# Side-chain requirements for a minibinder against an MnmC-like methyltransferase domain

This site poses a mixed chemical problem: a binder must cover nonpolar leucines, valines and prolines while also accommodating charged side chains and the polar backbone of a strand edge. The target was a bacterial MnmC-like methyltransferase domain-containing protein, and the binder was a 72-residue miniprotein. All structures and all effects of sequence changes were computed, not measured.

Target sequence: MKNEEFFAGPKVEVRLTRDGSATLYVPALNEQYHSRHGARQESEFVYLQAGLAPLLAVGAGQRGRPPVRLLEVGLGTGLNALLTLHHAQQAGAAVAYDALETLPLPAAVVAALAPEWEAQPGEAGRWFRALHAAPWGEAHPLAPEFCLTKLHQPLQEAALPTAHYDLIYFDAFAPEKQPELWEEAIFRQLYNAAAPGAALVSYCAQGQFRRNLRAAGWLTEKLPGPPGKREMTRARKQPAD

Starting binder sequence: MKIIVDIPEEEAKEYTLEDLIFYAGLLVAAVKKRIGDENINVVFGIAKIVKDGKEYTRIEAMPKEEFERLLR

This is the structural model for those sequences.
């Protein structure tokens, strides 16, 4: 069973409400729906524990050191970014977080989702709103230790810096949905943008994904997946020796 | 308990149905969290509406029983 989830074309009905408006009703939605945006537990396991935590454990981003330079492919709801901010803050580490996104959430959707973040302790609600309100194309400090740059570009067209990122979160839609983002050329582009010794982490455990990573120069690792999933992928760029 | 989002048509016309269903899915998850029951049946609807002479695309999510009462 694959670890990816995506929307399939659902069967829909048109119904009228009491005020005469027409509403699409999707009778089979719940199973199909539970899917795409991964539980907080998956993000903590795949991106934070396997990706960020090893860097924090060796003091990356601490005072007097450069920030952890991080690239996320697929900002989404901002879950990984906000969890990264939280963990960096707890560790006293600075992060420079670049996020690629082509489909920003509408403001009305952001507002509808904010209460879940506002119910959490501390500044999570303010960070959630600020993340989505932040301007595109420029560095924007969300917190003293966390600087976000949102890039409104498809990865294929992005001019990424060379040998720059210490960590890459590859959280794009499943290969069946966006096959163009899962080709060897994409992973070569990411390899060139990665600093020596960098890691790439992804929920995806498909064999072809791992083969494409290796063909692009990455050293792949099969890691245990979060509860309910068999595997995830971490890849490394050879350190400079 | 329901969540309703009204997106102005000028913005909404740039979204595919698949995009709108994706957003609807986020609202369904939020409803389940607010109710505190991951097993509750929550459904969504997508509609075109007019408010004060302006057109919107409405996405709404609510428990199935609540939605069915709206259809009666």
């Amino acid at each position: 069973m694959k670890n990816e989830e995506f929307f399939a074309g659902p069967k829909v009905e048109v119904r009228l409400t009491r005020d005469g408006s027409a509403t699409l009703y999707v009778p089979a939605l719940n199973e199909q729906y539970h899917s795409r945006h991964g539980a907080r537990q998956e993000s903590e396991f795949v991106y934070l524990q396997a990706g960020l935590a090893p860097l924090l454990a060796v003091g990356a981003g601490q005072r007097g050191r450069p920030p952890v330079r991080l690239l996320e492919v697929g900002l989404g709801t901002g879950l990984n970014a906000l969890l990264t901010l939280h963990h960096a803050q707890q560790a006293g580490a600075a992060v420079a977080y670049d996020a690629l996104e082509t489909l920003p959430l509408p403001a009305a959707v952001v507002a509808a989702l904010a209460p879940e973040w506002e119910a959490q302790p501390g500044e999570a609600g303010r960070w959630f709103r600020a993340l989505h309100a932040a301007p595109w194309g420029e560095a924007h400090p969300l917190a003293p230790e966390f600087c976000l740059t949102k890039l409104h570009q498809p990865l294929q067209e992005a001019a990424l810096p060379t040998a720059h990122y210490d960590l890459i979160y590859f959280d794009a839609f499943a290969p069946e949905k966006q096959p163009e983002l899962w080709e060897e050329a994409i992973f070569r582009q990411l390899y060139n943008a990665a600093a020596p010794g960098a890691a790439l982490v992804s929920y995806c455990a498909q064999g072809q994904f791992r083969r494409n990573l290796r063909a692009a120069g990455w050293l792949t690792e099969k890691l245990p997946g979060p509860p309910g999933k068999r595997e995830m992928t971490r890849a490394r760029k050879q350190p400079a020796d | 308990m329901k969540i309703i989002v009204d997106i102005p048509e000028e913005e909404a016309k740039e979204y595919t149905l698949e995009d709108l269903i994706f957003y609807a899915g986020l609202l369904v998850a939020a409803v389940k969290k607010r109710i505190g029951d991951e097993n509750i049946n929550v459904v969504f609807g997508i509609a075109k509406i007019v408010k004060d002479g302006k057109e919107y695309t409405r996405i709404e999510a609510m428990p199935k029983e609540e939605f069915e009462r709206l259809l009666r």

In the starting model, the binder's first strand and second helix covered the target surface around Leu103–Leu113, while its second strand ran alongside target Leu24. Each round edited the working design, meaning the best design up to that point, and was compared with it.

## 1. Leu26Val

Leu26Val, in the binder's second helix, had no appreciable effect on predicted binding. Valine kept leucine's contacts with target Thr77 and Leu113, suggesting that this spot tolerated a shorter aliphatic side chain. The binder settled into a somewhat different position, however, and its Ile46 lost side-chain contact with target Leu24. Leucine was retained.

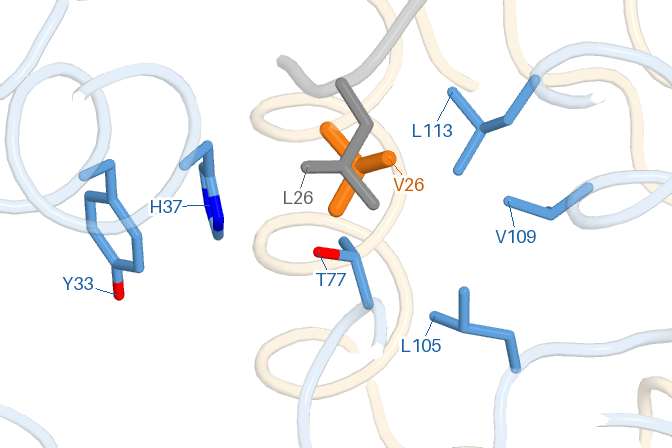
Leu26Val near target Thr77 and Leu113, with the old side chain in gray, the new one in orange and target residues in blue. The close-ups each come from a single predicted structure, whose polar contacts are dashed; the text goes by what most predictions agree on, which may be fewer bonds.

## 2. Ala47Pro

Predicted affinity decreased following Ala47Pro, in the second strand. Alanine had only grazed target Ala22 and Thr23, whereas proline rested against Thr23. Proline lacks an amide hydrogen and restricts the backbone, which may have suited this strand poorly despite the closer contact. The edit was dropped.

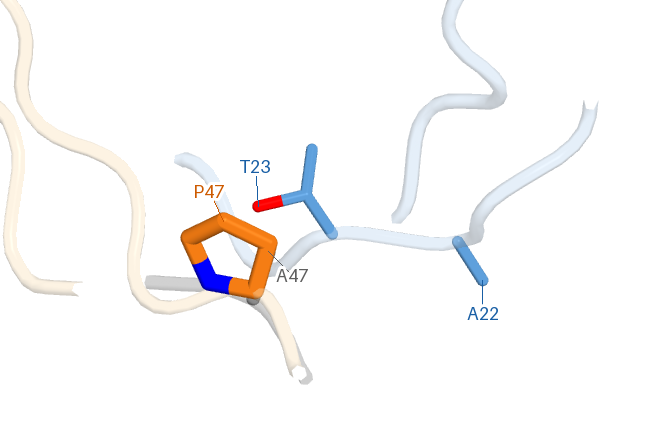
Ala47Pro beside target Ala22 and Thr23.

## 3. Leu17Val

Following Leu17Val, in the second helix, the modelled complex showed essentially unchanged binding. Leucine had brushed target Leu24, and valine lay against target Phe6 instead. One nonpolar contact apparently substituted for another, and the working design kept leucine.

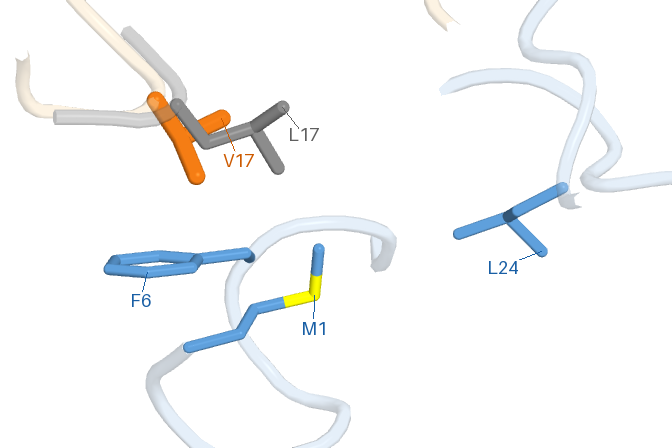
Leu17Val with target Phe6 and Leu24.

## 4. Arg34Tyr

Arg34Tyr, in the second helix, weakened predicted binding. Arginine had formed a salt bridge with target Glu116, touched Pro115 and hydrogen-bonded to the Ala112 backbone. Tyrosine preserved the hydrogen bond and still touched Glu116, but lost the Pro115 contact and the charge pairing. The missing salt bridge was a plausible cause, and the edit was discarded.

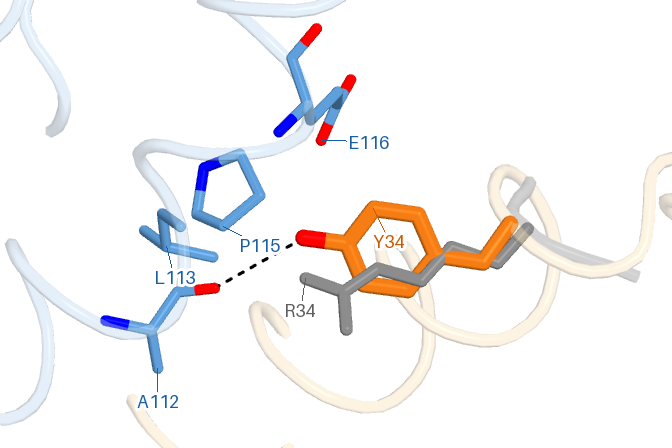
Arg34Tyr near target Ala112, Pro115 and Glu116.

## 5. Glu18Trp

The binder's computed affinity fell after Glu18Trp, in the second helix. Both side chains made only marginal contact with target Lys177, so the direct contacts explained little. Removing a negative charge near that lysine may have mattered, as may the loss of a backbone hydrogen bond from binder Val42 to target Asn30. Glutamate stayed.

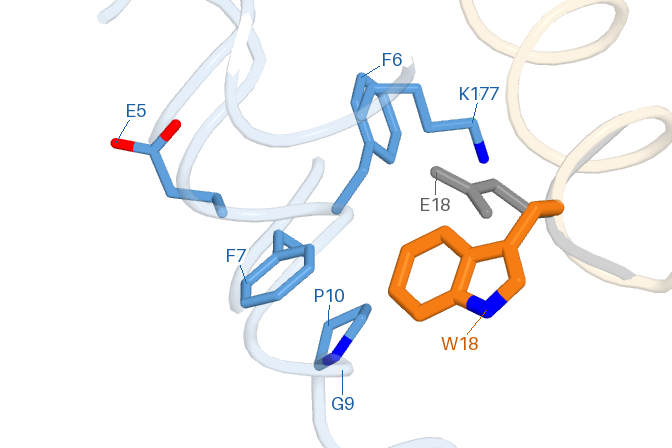
Glu18Trp with target Phe6, Phe7 and Lys177.

## 6. Ala47Ser + Arg72Gln

Following Ala47Ser + Arg72Gln, the complex showed improved predicted binding. In the second strand, serine made firmer contact with target Thr23 than alanine had, without proline's backbone restriction. At the C-terminus, arginine had lacked a steady partner, whereas glutamine lay against target Thr17 and hydrogen-bonded to its backbone. Binder Arg69 also gained a backbone hydrogen bond to target Arg18.

Neutral polar side chains seemed to suit this threonine-bearing surface, although neither edit could be credited alone. Both entered the working design.

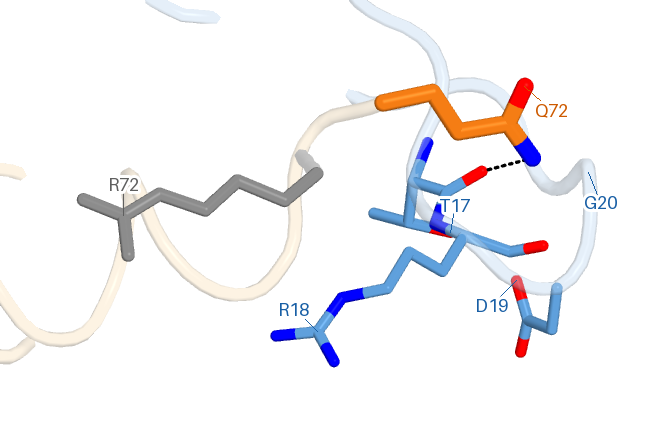
Arg72Gln beside target Thr17 and Arg18.

## 7. Glu18Tyr

Glu18Tyr greatly weakened predicted binding. In the updated working design, this helical glutamate formed a salt bridge with target Lys177, while tyrosine found no lasting contact. Together with the tryptophan result, this suggested that an aromatic ring could not replace the carboxylate. The edit was rejected.

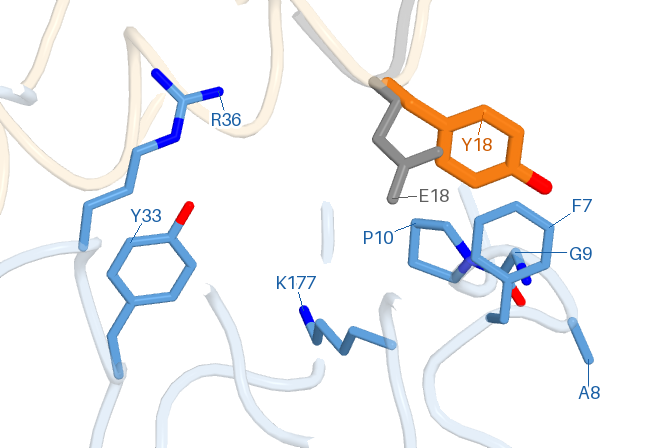
Glu18Tyr near target Tyr33, Arg36 and Lys177.

## 8. Phe44Trp + Gly45Trp

Predicted affinity dropped sharply following Phe44Trp + Gly45Trp, at adjacent positions in the second strand. Phenylalanine had contacted target Val26, Leu29 and Asn30, but its replacement reached only Asn30. Tryptophan at position 45 lay against target Thr23, which glycine had scarcely met.

Binder Phe22 and Leu26 also lost contact with target His37 and Leu105, respectively. The added bulk may have disturbed the wider fit, though the two edits' effects could not be separated. Neither was kept.

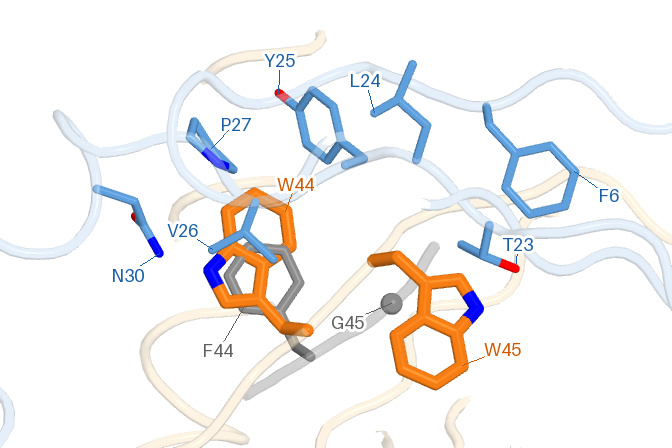
Phe44Trp + Gly45Trp alongside target Thr23, Val26 and Asn30.

## 9. Tyr23Phe

With Tyr23Phe, in the second helix, the modelled complex bound more strongly. Phenylalanine retained tyrosine's contacts with target Leu103, Leu105, Pro106 and Val109 but gave up the hydrogen bond to the Pro104 backbone. Binder Tyr15 took over that bond and gained contact with target Leu103.

Removing the hydroxyl probably gave this nonpolar patch a better-matched ring while leaving the backbone with a partner. The edit was carried forward.

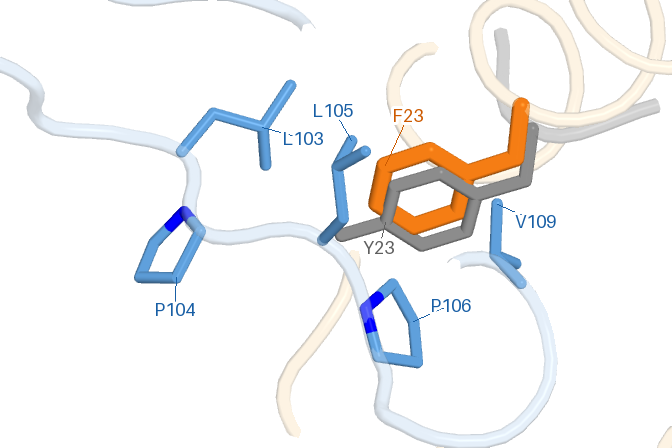
Tyr23Phe against target Leu103, Pro104, Leu105, Pro106 and Val109.

## 10. Glu18Ile + Ile46Val

Glu18Ile + Ile46Val weakened predicted binding. Glu18 only skimmed target Phe6 in the working design, and isoleucine made no steady contact. In the second strand, Ile46 had shared a backbone hydrogen bond with target Leu24, whereas valine merely brushed Thr23 as the binder moved on the surface. Either the lost strand pairing or the lost charge could have been responsible, and both edits were dropped.

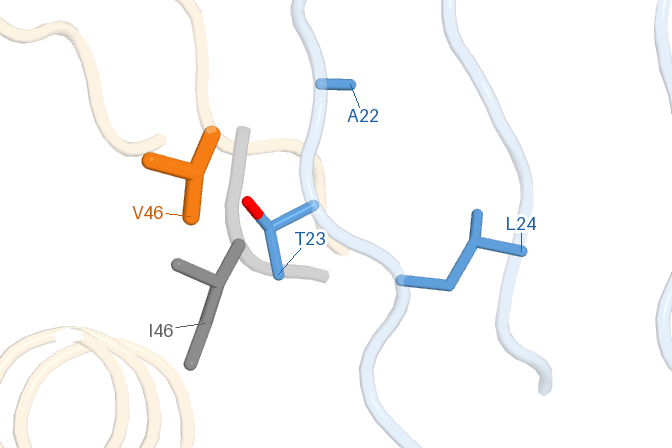
Ile46Val beside target Ala22, Thr23 and Leu24.

## 11. Glu18Leu + Arg34Ile

Computed affinity decreased greatly following Glu18Leu + Arg34Ile, both in the second helix. Neither new side chain engaged the target consistently. Position 18 lost its faint contact with target Phe6, and position 34 lost its interactions with target Ala112, Pro115 and Glu116.

Binder Lys33 picked up a salt bridge to target Glu116, but binder Tyr15 lost its bond to target Pro104. Branched hydrocarbons appeared to be poor replacements for these charged residues, at least together, and the pair was discarded.

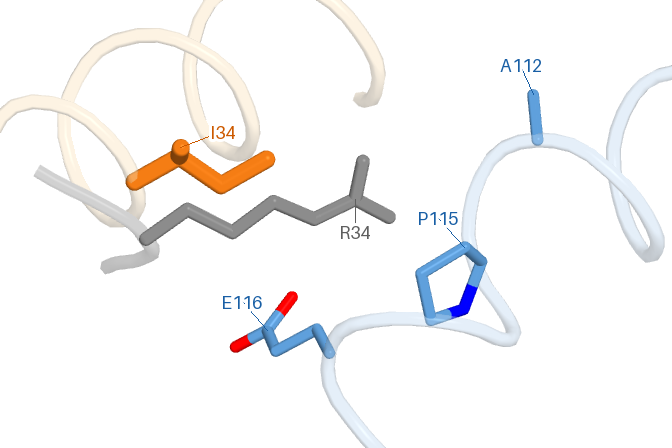
Arg34Ile near target Ala112, Pro115 and Glu116.

## 12. Ala29Asp + Lys33Arg

Following Ala29Asp + Lys33Arg, both in the second helix, the complex showed improved predicted binding. Alanine had made no steady contact, while aspartate came just within reach of target Ser35 and Arg36. Lys33 had only rested against target Glu116, but arginine formed a salt bridge with it. Binder Arg34, in turn, gave up its own bridge and its close contact with target Pro115.

The gain might have reflected a better-placed salt bridge, an acid near target Arg36, or both. The pair joined the working design.

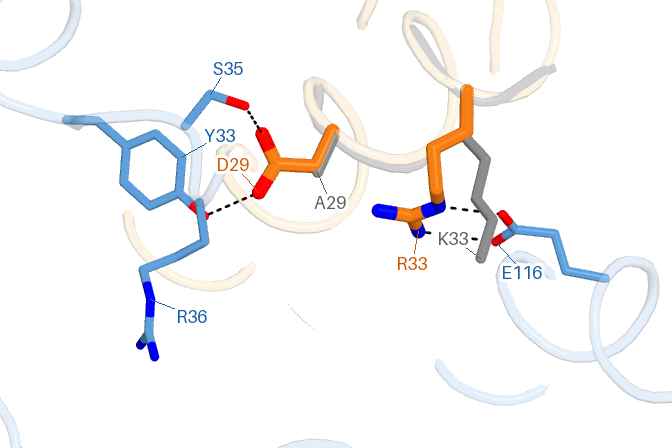
Ala29Asp + Lys33Arg with target Ser35, Arg36 and Glu116.

## 13. Val43Ile + Leu70Tyr

Val43Ile + Leu70Tyr left predicted binding about the same. In the second strand, isoleucine contacted target Asn30 in place of valine's partner, Tyr25. In the third helix, tyrosine added contact with target Thr17 and kept leucine's backbone hydrogen bond with target Arg18, which did not involve the side chain. The larger residues brought no net benefit and were not adopted.

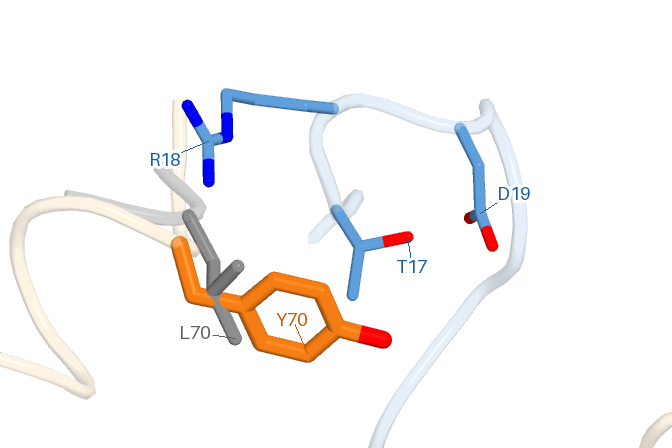
Leu70Tyr beside target Thr17 and Arg18.

## 14. Val43Phe + Arg69Asn

Predicted affinity was maintained following Val43Phe + Arg69Asn. Phenylalanine lay against target Tyr25 as valine had, and asparagine in the third helix preserved arginine's backbone hydrogen bond to target Arg18. New backbone bonds from binder Ile46 and Gln72 to target Thr23 and Leu16, respectively, gave no evident advantage. Both edited positions seemed permissive, and the working design stood.

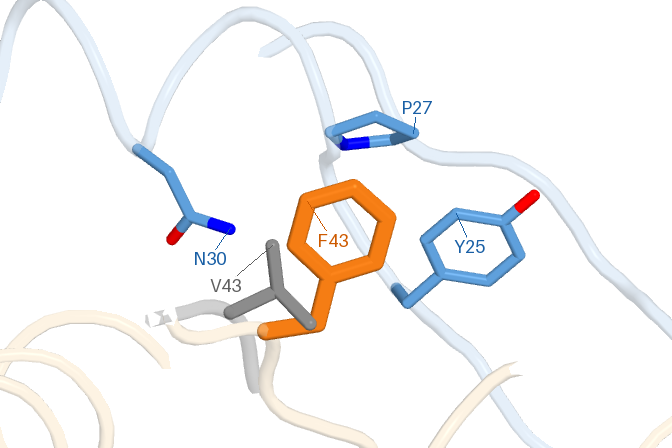
Val43Phe with target Tyr25 and Asn30.

## 15. Asp29His + Arg34His

After Asp29His + Arg34His, in the second helix, the modelled complex showed much the same binding. His29 settled against target His37, replacing aspartate's glancing contacts with Ser35 and Arg36. His34 had no steady partner, but Arg34 by then only grazed target Ala112 and Pro115.

This tolerance, in contrast to round 4, suggested that position 34 mattered less once binder Arg33 paired with target Glu116, although His29 could have offset a loss. Neither edit was retained.

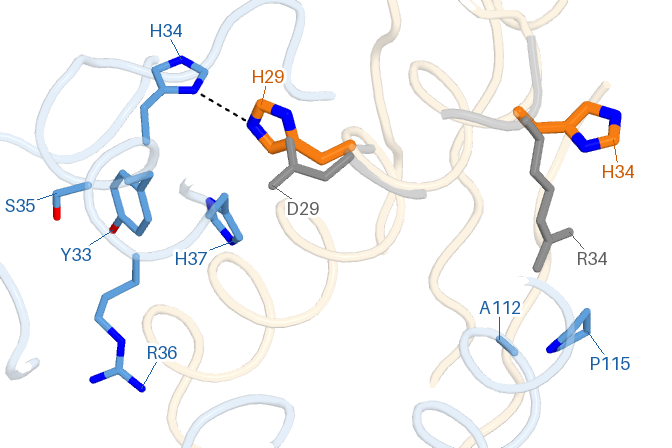
Asp29His + Arg34His near target Ser35, Arg36, His37, Ala112 and Pro115.

## 16. Asp19Lys

Asp19Lys, in the second helix, weakened predicted binding. Aspartate had simply touched target Leu103. Lysine kept that contact, hydrogen-bonded to the Leu103 backbone, reached target Phe173 and formed a salt bridge with target Glu101.

However, binder Phe22 and Phe23 both lost contact with target Leu103, and binder Leu26 lost target Leu105. The new polar interactions apparently came at the expense of more valuable nonpolar packing, and aspartate stayed.

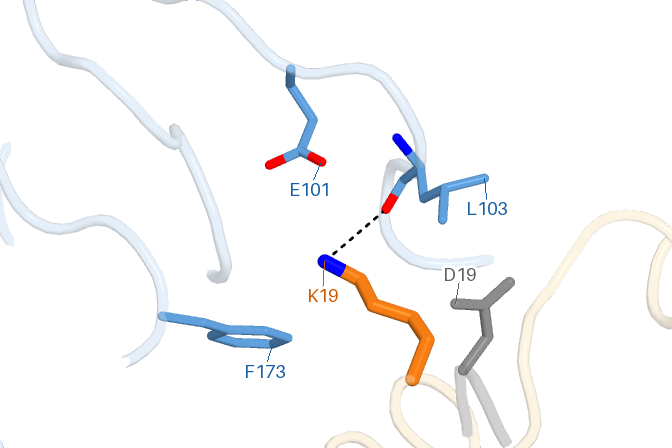
Asp19Lys with target Glu101, Leu103 and Phe173.

## 17. Glu38His

Computed affinity held steady following Glu38His, in the loop after the second helix. Histidine touched target His37, as glutamate had, and added a hydrogen bond to it. A bond from a loop may gain little over hydrogen bonding to water, which could explain the lack of benefit. The edit was not kept.

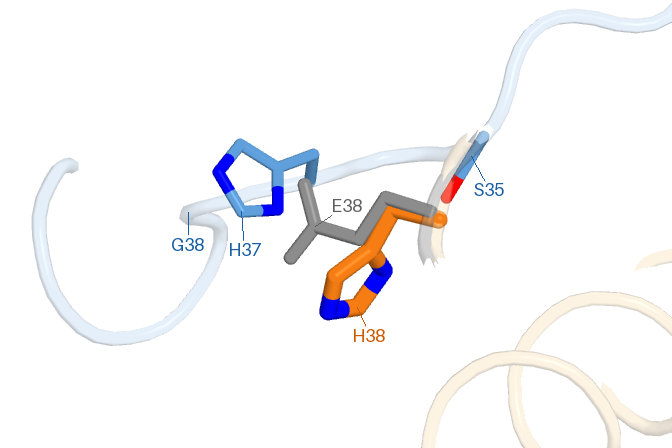
Glu38His beside target Ser35, His37 and Gly38.

## 18. Ile3Leu

Following Ile3Leu, in the first strand, the complex showed essentially unchanged predicted binding. Both isomers only just reached target Ala112, so their different branching probably mattered little at this fringe of the interface. Isoleucine was retained.

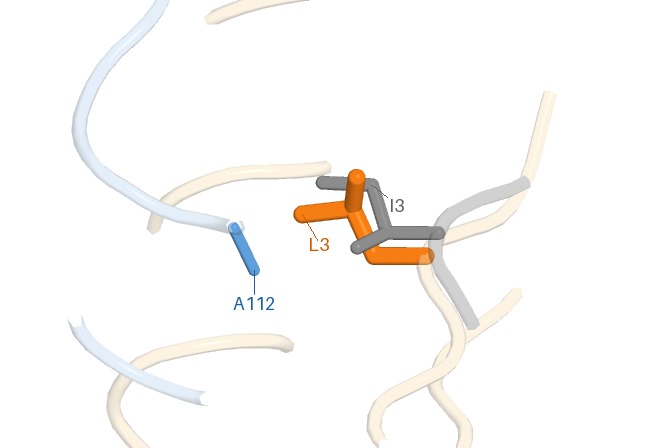
Ile3Leu near target Ala112.

## The best design

The best design was the one obtained in round 12, carrying Tyr23Phe + Ala29Asp + Lys33Arg + Ala47Ser + Arg72Gln. Its predicted binding was far better than that of the starting design, and its interface was modelled with confidence.

Final binder sequence: MKIIVDIPEEEAKEYTLEDLIFFAGLLVDAVKRRIGDENINVVFGISKIVKDGKEYTRIEAMPKEEFERLLQ

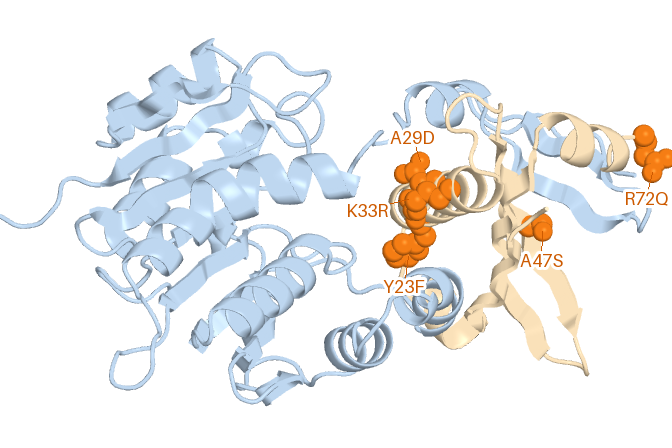
The whole final complex, with the target in pale blue, the binder in pale orange and side chains that differ from the start as orange spheres.

## What the target wants from a binder

The predictions favored a nonpolar core over target Leu103, Leu105, Pro106, Val109 and Leu113. Binder Val5, Ile7, Phe22, Phe23 and Leu26 covered this region, with phenylalanine preferred to tyrosine at position 23 and binder Tyr15 bonding to the target Pro104 backbone.

Around the core, they favored an arginine paired with target Glu116, ultimately at binder position 33, and glutamate at binder position 18. Every variant that replaced this glutamate fared worse, even though its salt bridge to target Lys177 appeared only in some models.

Along the target's strands, the favored design kept backbone hydrogen bonds from binder Ile46 to target Leu24 and from binder positions 69 and 70 to target Arg18. Neutral polar Ser47 and Gln72, introduced together, met target Thr23 and Thr17. Binder positions 3, 17, 38, 43, 69 and 70 tolerated the alternatives tried.

The predictions argued against proline at binder position 47, paired tryptophans at 44 and 45, and aromatic or aliphatic residues at 18. They also disfavored removing Arg34 while it supplied the bridge to target Glu116, and placing lysine at binder position 19, where added polar contacts came with a loss of packing in the nonpolar core.